# Side-chain swaps in a minibinder against a glyoxalase-like protein

A glycine sits midway along an exposed strand of the target, a glyoxalase-like domain-containing protein from Microbacterium testaceum. A 74-residue minibinder pairs its first strand with this edge, while the rest of its sheet faces a loop bearing two threonines.

Target: MSTDLDHLVFAGPSLADAIDEIERLTGVRGAPGGRHTTTGTANALIALTVDGQPGRRYLEIIGPDPDGVRTASEIPTFGISSLSAPRLAGFALRPDDLDATVERLRSLGTDPGDVEPLGRVRPDGVQLSWRLTRRAGNAWDGLPFLIDWQDSPHPGLGDLPRLELTGLRVTAPAGDARFDALTALGLDPTAGSAALHVDLRGTRAATLSTD

Starting binder: SRDRLTKEIVVSLVSRLAAFARKNGIESFDVQWSLASDDGSEKSIVAVDLEGELHRFRSASALEAFVDDVIRAR

A model of the two together, with the target as the first chain:
């Protein structure tokens, strides 16, 4: 079973600082995304290209909604409440069959979390829905979360600034159930601490990591 | 109580509110929702931004009462 990268998550206790840090590292400034009024977060987005080609892949830069009422310490999403600085905080995969993939991972001894439906009604009246797995706010624990956009437009195909994704490497301890889970997801893990490293190229090249 | 937010209940109530907002020319309207699993321990939430005020609901009855009040108040 294989599944595609959907997006990378770069999270911080200040959305503005996280945007600035990606720009400092890569030369590319994320475009304003949206507000997540259910969690009190907001984001900026950058489309990811592979071999120069856009696709259904993006970098999410996320932090507390600057116009919201919650502080970073009140937001467990992606572990924001535990962060002192912006960092790579995880990633999402987009399987062809979310429910089957969840069942497969559970059979291998890992629990990707519960499949949760989400939705939005935009100001123009358009209804959107999608599903994702959630466990412990999807704070980084060595595994991706899984997402199914259903009929919703994919954010990576929008009119966004771009970064080239040139590398993605995942590690997990040998003999750990997560190593088997990452293998089943087609990520070809190597032995090591539970970590993700990604290589990006804008006007400058940078490596982000969960370390 | 049997007051849990389900996708069917949320979509029904939100659709009523969206139709009301559209009919009355309300331009500042946005609804987002996230539903926890049905294992009895996690929280579902509906967030309604109506005319610049953000309202959050964790139960079907609270959301329904809000929708009914908005529609009745005109």
């Amino acid at each position: 079973m294989s599944t595609d990268l959907d997006h990378l998550v770069f999270a911080g206790p200040s959305l503005a600082d996280a945007i600035d840090e990606i720009e400092r590292l890569t030369g590319v400034r994320g475009a304003p995304g949206g507000r997540h009024t259910t969690t009190g977060t907001a984001n900026a987005l950058i489309a990811l290209t592979v071999d120069g080609q856009p696709g259904r892949r993006y970098l999410e830069i996320i932090g507390p909604d600057p116009d919201g009422v919650r502080t970073a310490s009140e937001i467990p999403t992606f572990g924001i409440s535990s962060l002192s600085a912006p960092r790579l905080a995880g990633f999402a995969l987009r399987p062809d069959d979310l429910d089957a993939t969840v069942e497969r991972l559970r059979s291998l001894g890992t629990d990707p979390g519960d499949v949760e439906p989400l939705g939005r009604v935009r100001p123009d009246g358009v209804q959107l829905s999608w599903r994702l797995t959630r466990r412990a706010g999807n704070a980084w624990d060595g595994l991706p979360f899984l997402i199914d956009w259903q009929d919703s437009p994919h954010p990576g195909l929008g009119d966004l600034p771009r970064l080239e994704l040139t590398g993605l490497r995942v590690t997990a301890p040998a003999g750990d159930a997560r190593f088997d889970a990452l293998t089943a997801l087609g990520l070809d893990p190597t032995a090591g601490s539970a970590a993700l490293h990604v290589d990006l190229r804008g006007t400058r090249a940078a490596t982000l990591s969960t370390d | 109580s049997r007051d849990r937010l389900t996708k069917e209940i949320v979509v029904s109530l939100v659709s009523r509110l969206a139709a009301f907002a559209r009919k009355n020319g309300i331009e500042s309207f946005d609804v987002q929702w996230s539903l926890a699993s049905d294992d009895g321990s996690e929280k579902s939430i509906v967030a309604v931004d109506l005319e610049g005020e953000l309202h959050r609901f964790r139960s079907a009855s609270a959301l329904e009462a809000f929708v009914d009040d908005v529609i009745r108040a005109r």

The structures and every shift in binding are computed predictions, with no measurement behind them. Swapped residues are always the binder's, and target residues are marked as such.

## Arginine 22 to threonine, glutamate 27 to leucine, isoleucine 45 to threonine

Ile45, on the second strand, rests against target Thr38, while Arg22 and Glu27 only graze the target. The mutant ranks worse than the start. Thr45 still meets target Thr38, so the contacts offer no clear explanation.

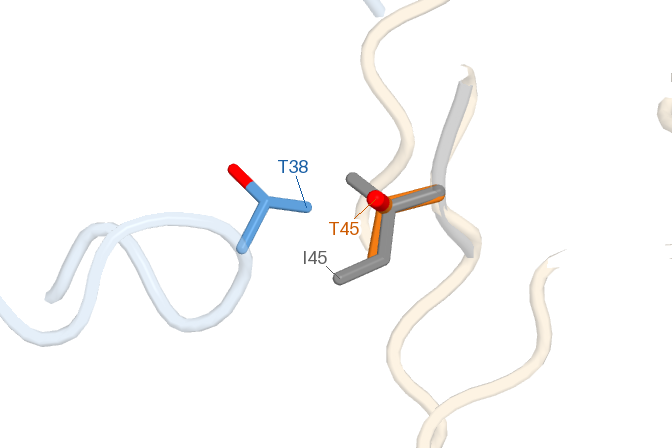
Isoleucine 45 to threonine beside target Thr38, with the old side chain gray, the new orange and the target blue. In every panel, a dashed line is a polar contact in that particular model; the text goes by what most predictions agree on, which may be fewer bonds.

## Valine 31 to alanine, leucine 35 to methionine, arginine 56 to methionine

Val31 and Leu35 pair with target Val121 and Pro117, and Arg56 hydrogen-bonds to target Thr37's backbone. Predicted binding is essentially unchanged, and the start remains the running best. Met56 drops its bond, but both strand pairings survive, as main-chain bonds often do.

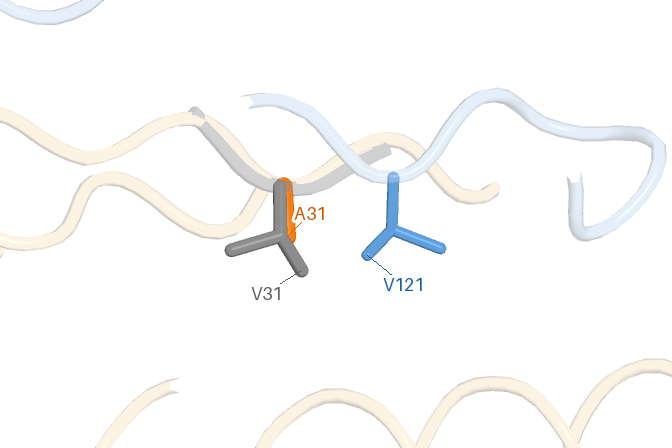
Valine 31 to alanine opposite target Val121.

## Valine 11 to glutamate, glutamine 32 to serine, serine 37 to arginine

Gln32 bonds to the target backbone at Arg35 and Thr37 and leans on target Arg120. Ser37 bonds to target Asp114, and Val11 skims target Gln127. The result is a predicted loss. Glu11 engages target Gln127, but Arg37 finds no partner, and Ser32, though bonded to both threonines, seems too short to bridge loop and strand.

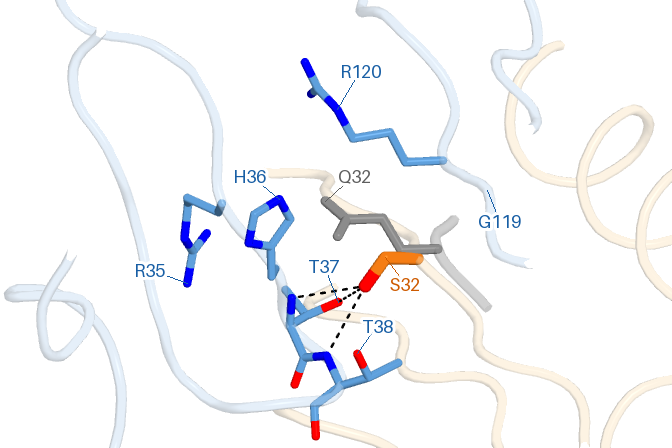
Glutamine 32 to serine among target Arg35, Thr37, Thr38 and Arg120.

## Alanine 18 to glutamate, arginine 22 to tyrosine, phenylalanine 29 to leucine

Phe29 lies against target Val121, while helix residues Ala18 and Arg22 hardly reach the target. This mutant ranks far worse. Glu18 forms a salt bridge with target Arg35, Tyr22 meets target Arg70, and Leu29 moves to target Thr37. The binder has apparently shifted, giving up its original helix contacts.

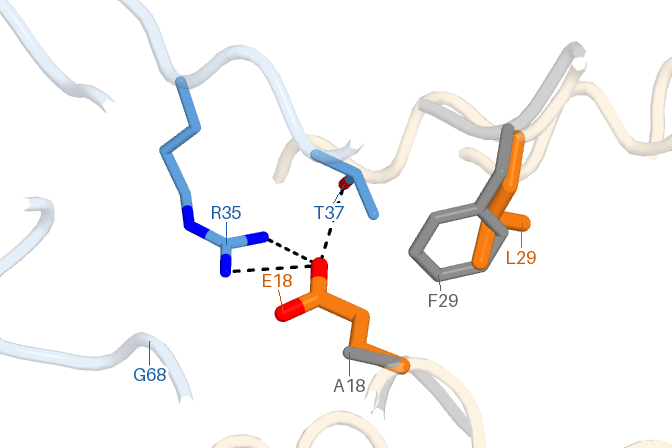
Alanine 18 to glutamate and phenylalanine 29 to leucine near target Arg35 and Thr37, with the old binder overlaid on the new pose.

## Valine 14 to leucine, alanine 36 to methionine, leucine 54 to phenylalanine

Val14 contacts target Val121, Leu54 contacts target Thr37, and Ala36 brushes target Glu116. The set is computed to be unfavorable. Leu14 and Phe54 keep their partners, and Met36 settles against target Glu116 and Arg134. Ala47 loses target Thr38, however, so the extra bulk may unseat the sheet.

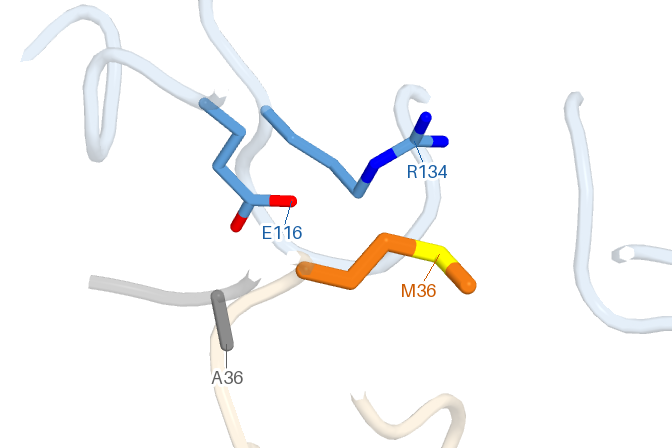
Alanine 36 to methionine beside target Glu116 and Arg134.

## Phenylalanine 29 to leucine, alanine 47 to valine, aspartate 49 to glutamate

Phe29 touches target Val121. On the second strand, Ala47 faces target Thr37 and Thr38, and Asp49 pairs with target Arg35. A predicted gain makes this the running best. Val47 and Glu49 keep those partners, Leu29 loosens, and Asp30 picks up target Pro123. Valine may fit the threonine methyls more snugly, and glutamate may reach the arginine more easily, but neither swap is tested alone.

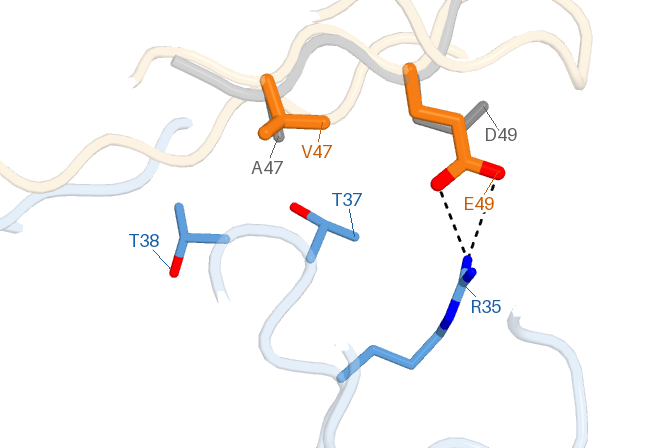
Alanine 47 to valine and aspartate 49 to glutamate facing target Arg35, Thr37 and Thr38.

## Arginine 22 to isoleucine, serine 34 to glutamate, isoleucine 45 to asparagine

Ser34 touches target Leu118 and bonds to target Arg134, Ile45 meets target Thr38, and Arg22 is free. The mutant is expected to be a weaker binder. Glu34 gains a salt bridge to target Arg134 but approaches target Glu116. That repulsion, or the more polar Asn45, could outweigh the bridge.

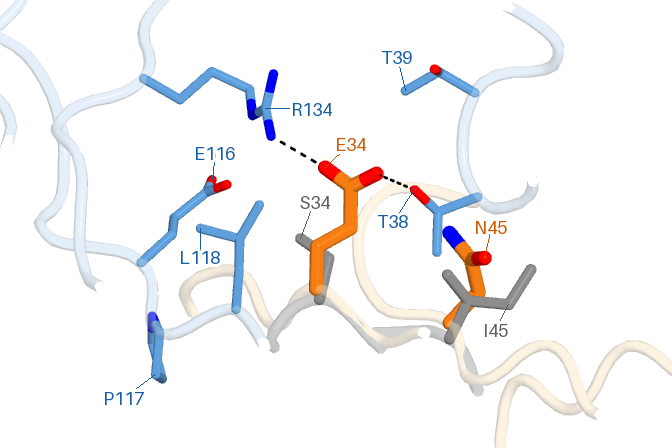
Serine 34 to glutamate and isoleucine 45 to asparagine near target Thr38, Glu116, Leu118 and Arg134.

## Aspartate 30 to tyrosine, glutamine 32 to asparagine, serine 34 to threonine

Asp30 forms a salt bridge with target Arg120, Gln32 holds the threonine loop, and Ser34 meets target Leu118 and Arg134. The predicted loss is large. Tyr30 disengages, the shorter Asn32 misses its backbone bonds, and Thr34 keeps only target Leu118. Stripping these polar links from one strand probably explains the drop.

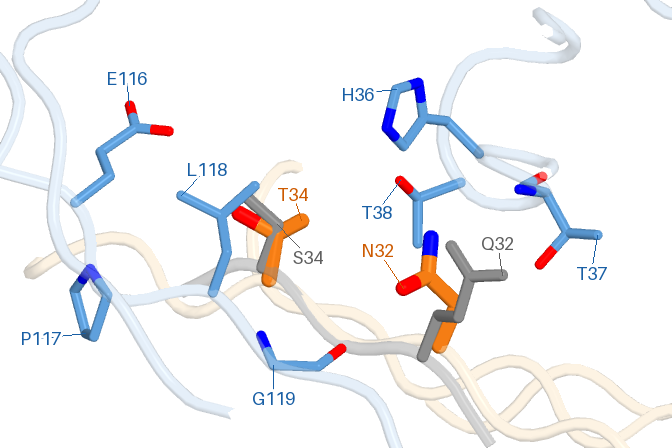
Glutamine 32 to asparagine and serine 34 to threonine near target Thr37, Thr38 and Leu118.

## Tryptophan 33 to tyrosine, valine 47 to alanine, glutamate 49 to aspartate

Trp33 covers target Pro117, Leu118 and Gly119, while Val47 and Glu49 face the threonines and target Arg35. The mutant ranks worse. Tyr33 stays over the glycine but loses the proline. The smaller ring may matter, though two swaps from the earlier gain are also undone.

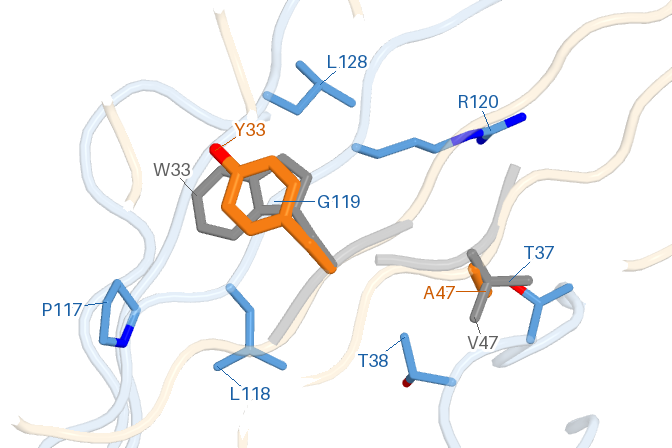
Tryptophan 33 to tyrosine and valine 47 to alanine near target Thr37, Thr38, Pro117 and Gly119.

## Glutamine 32 to proline, serine 37 to threonine, isoleucine 45 to glutamine

Gln32 grips the loop backbone, Ser37 now bonds to target Val115's backbone, and Ile45 abuts target Thr38. These swaps are computed to be strongly unfavorable. Thr37 and Gln45 of the binder both find hydrogen bonds, but Pro32 makes only glancing contact. Proline cannot donate a hydrogen bond and suits strands poorly, making it the likeliest cause.

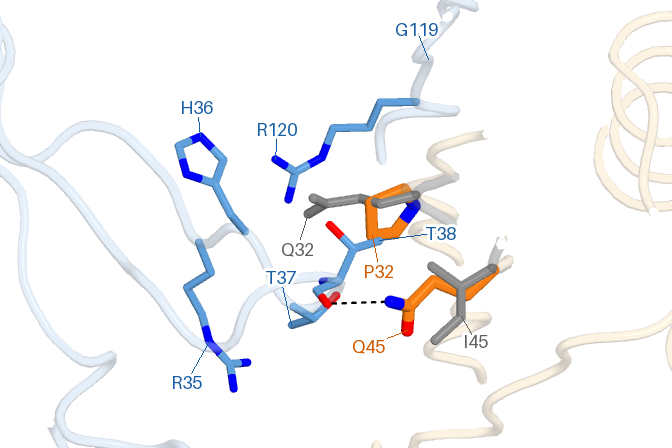
Glutamine 32 to proline and isoleucine 45 to glutamine near target Arg35, Thr37, Thr38 and Arg120.

## Tryptophan 33 to serine, alanine 36 to serine, aspartate 39 to asparagine

Trp33 lies across target Gly119, whereas loop residues Ala36 and Asp39 touch little or nothing. A much weaker binder is expected. Ser33 keeps the strand pairing but none of the packing. Glycine leaves bare backbone that a flat ring can cover, and serine presumably leaves it exposed.

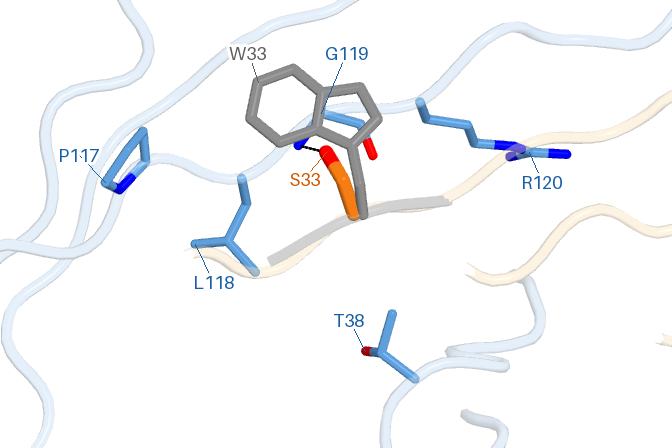
Tryptophan 33 to serine over target Pro117, Leu118 and Gly119.

## Serine 15 to tyrosine, aspartate 38 to threonine, valine 47 to leucine

Ser15 bonds to target Gln127, Asp38 sits near the like-charged target Asp114, and Val47 meets the threonines. The mutant ranks far worse. Binder Thr38 replaces repulsion with a hydrogen bond, but Tyr15 loses its bond, Ser34 loses its own to target Arg134, and Glu49's salt bridge breaks. The bulkier Tyr15 or Leu47 may push the surfaces apart.

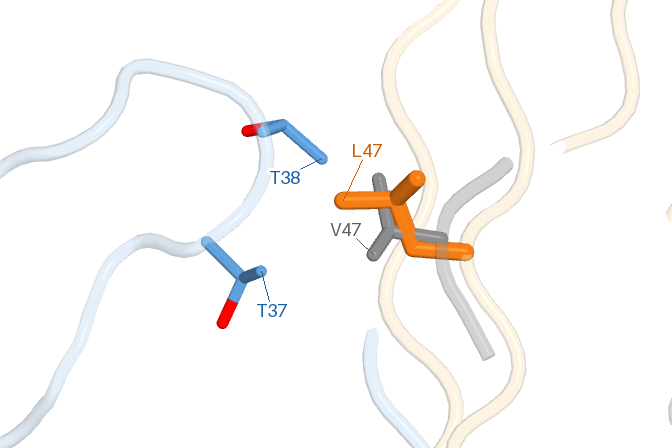
Valine 47 to leucine against target Thr37 and Thr38.

## Serine 34 to histidine, glycine 40 to histidine, arginine 56 to valine

Ser34 contacts target Leu118 and Arg134, Gly40 has no partner, and Arg56 now just grazes target Thr37. The combination is computed to be favorable and becomes the running best. His34 nestles among target Thr38, Glu116, Leu118 and Arg134, bonding to the glutamate, while Trp33 trades target Pro117 for target Arg120 and Val121. With His40 and Val56 touching little or nothing, His34 is the plausible, though unisolated, contributor.

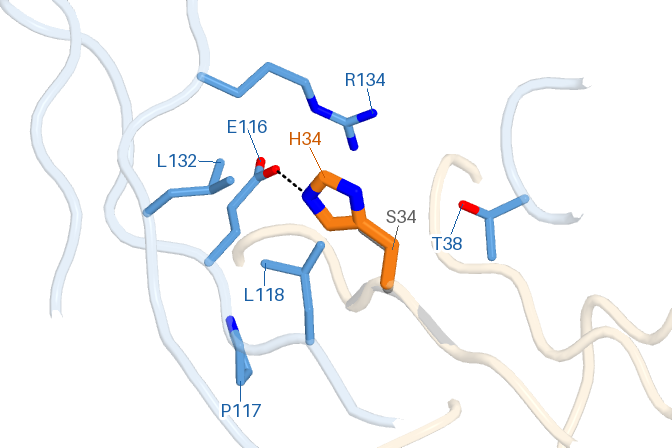
Serine 34 to histidine among target Thr38, Glu116, Leu118 and Arg134.

## Serine 12 to alanine, leucine 29 to tryptophan, aspartate 30 to glutamate

Ser12 is free, Leu29 skims the target strand's end, and Asp30 contacts target Arg120 and Pro123. This brings a predicted loss. Trp29 adds contacts with target Val121 and Pro123, and Glu30 keeps the salt bridge while leaving the proline, so the cause is unclear.

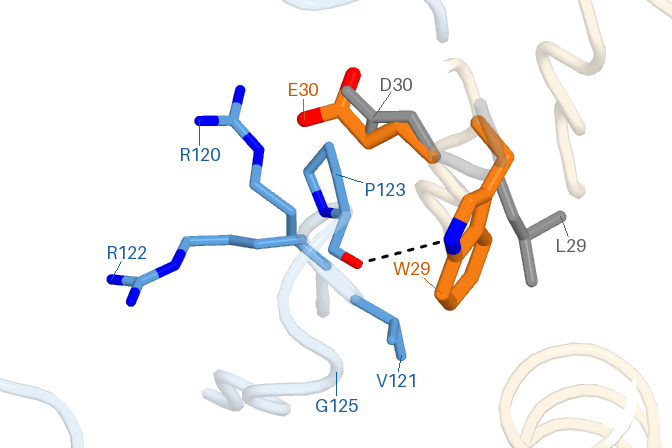
Leucine 29 to tryptophan and aspartate 30 to glutamate near target Arg120, Val121 and Pro123.

## Valine 31 to isoleucine, isoleucine 45 to arginine, glutamate 49 to arginine

Val31 pairs with target Val121, Ile45 touches target Thr38, and Glu49 bridges to target Arg35. A large predicted loss follows. Ile31 keeps the pairing, but Arg45 approaches target Arg70 and Arg49 confronts target Arg35. Repulsion between positive charges is the likely reason.

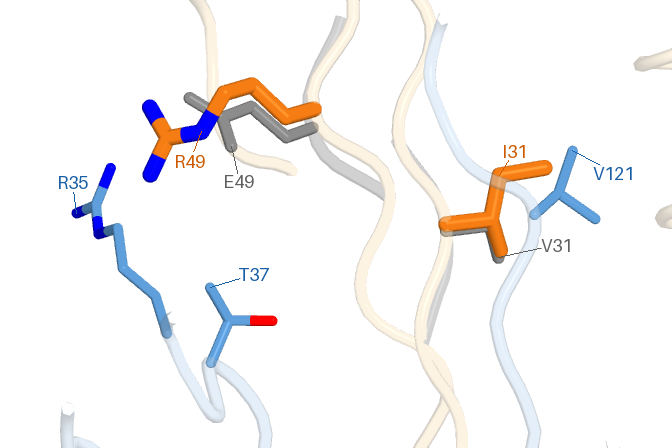
Valine 31 to isoleucine and glutamate 49 to arginine near target Arg35, Thr37 and Val121.

## Leucine 29 to methionine, valine 31 to methionine, histidine 34 to tyrosine

Leu29 makes light contact, Val31 pairs with target Val121, and His34 bonds to target Glu116. The mutant ranks worse. The methionines preserve the old contacts, but Tyr34 loses target Glu116 and Arg134, suggesting that this niche prefers histidine's compact, polar ring.

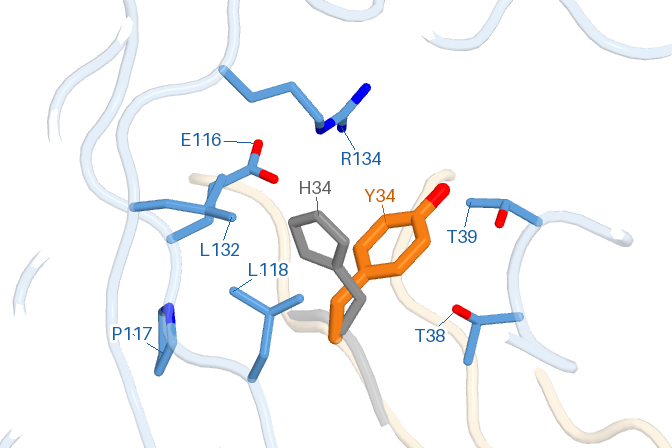
Histidine 34 to tyrosine among target Thr38, Glu116, Leu118 and Arg134.

## The overall best and what the target wants

The overall best ranks far better than the start, with a confidently predicted interface. It carries Leu29, Val47 and Glu49 from one mutant, and His34, His40 and Val56 from another.

Final binder: SRDRLTKEIVVSLVSRLAAFARKNGIESLDVQWHLASDDHSEKSIVVVELEGELHVFRSASALEAFVDDVIRAR

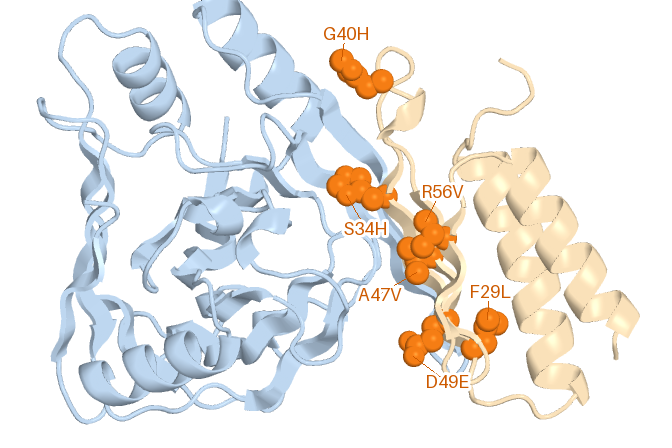
The final complex, with the target pale blue, the binder pale orange and side chains changed from the start as orange spheres.

The predictions favor a binder strand whose backbone at positions 31, 33 and 35 pairs with target Val121, Gly119 and Pro117. Along it, they favor aspartate at 30 for target Arg120, glutamine at 32 to reach the loop backbone, tryptophan at 33 over the glycine, and histidine at 34 beside target Glu116. On the second strand, they favor branched, hydrophobic Ile45 and Val47 against the threonines, and an acid at 49 for target Arg35.

Because the swaps come in groups, individual preferences remain inferences. Still, the predictions argue against shortening 32 or 33, putting proline in the pairing strand, enlarging helix residues that face the target, and setting positive charges opposite its arginines.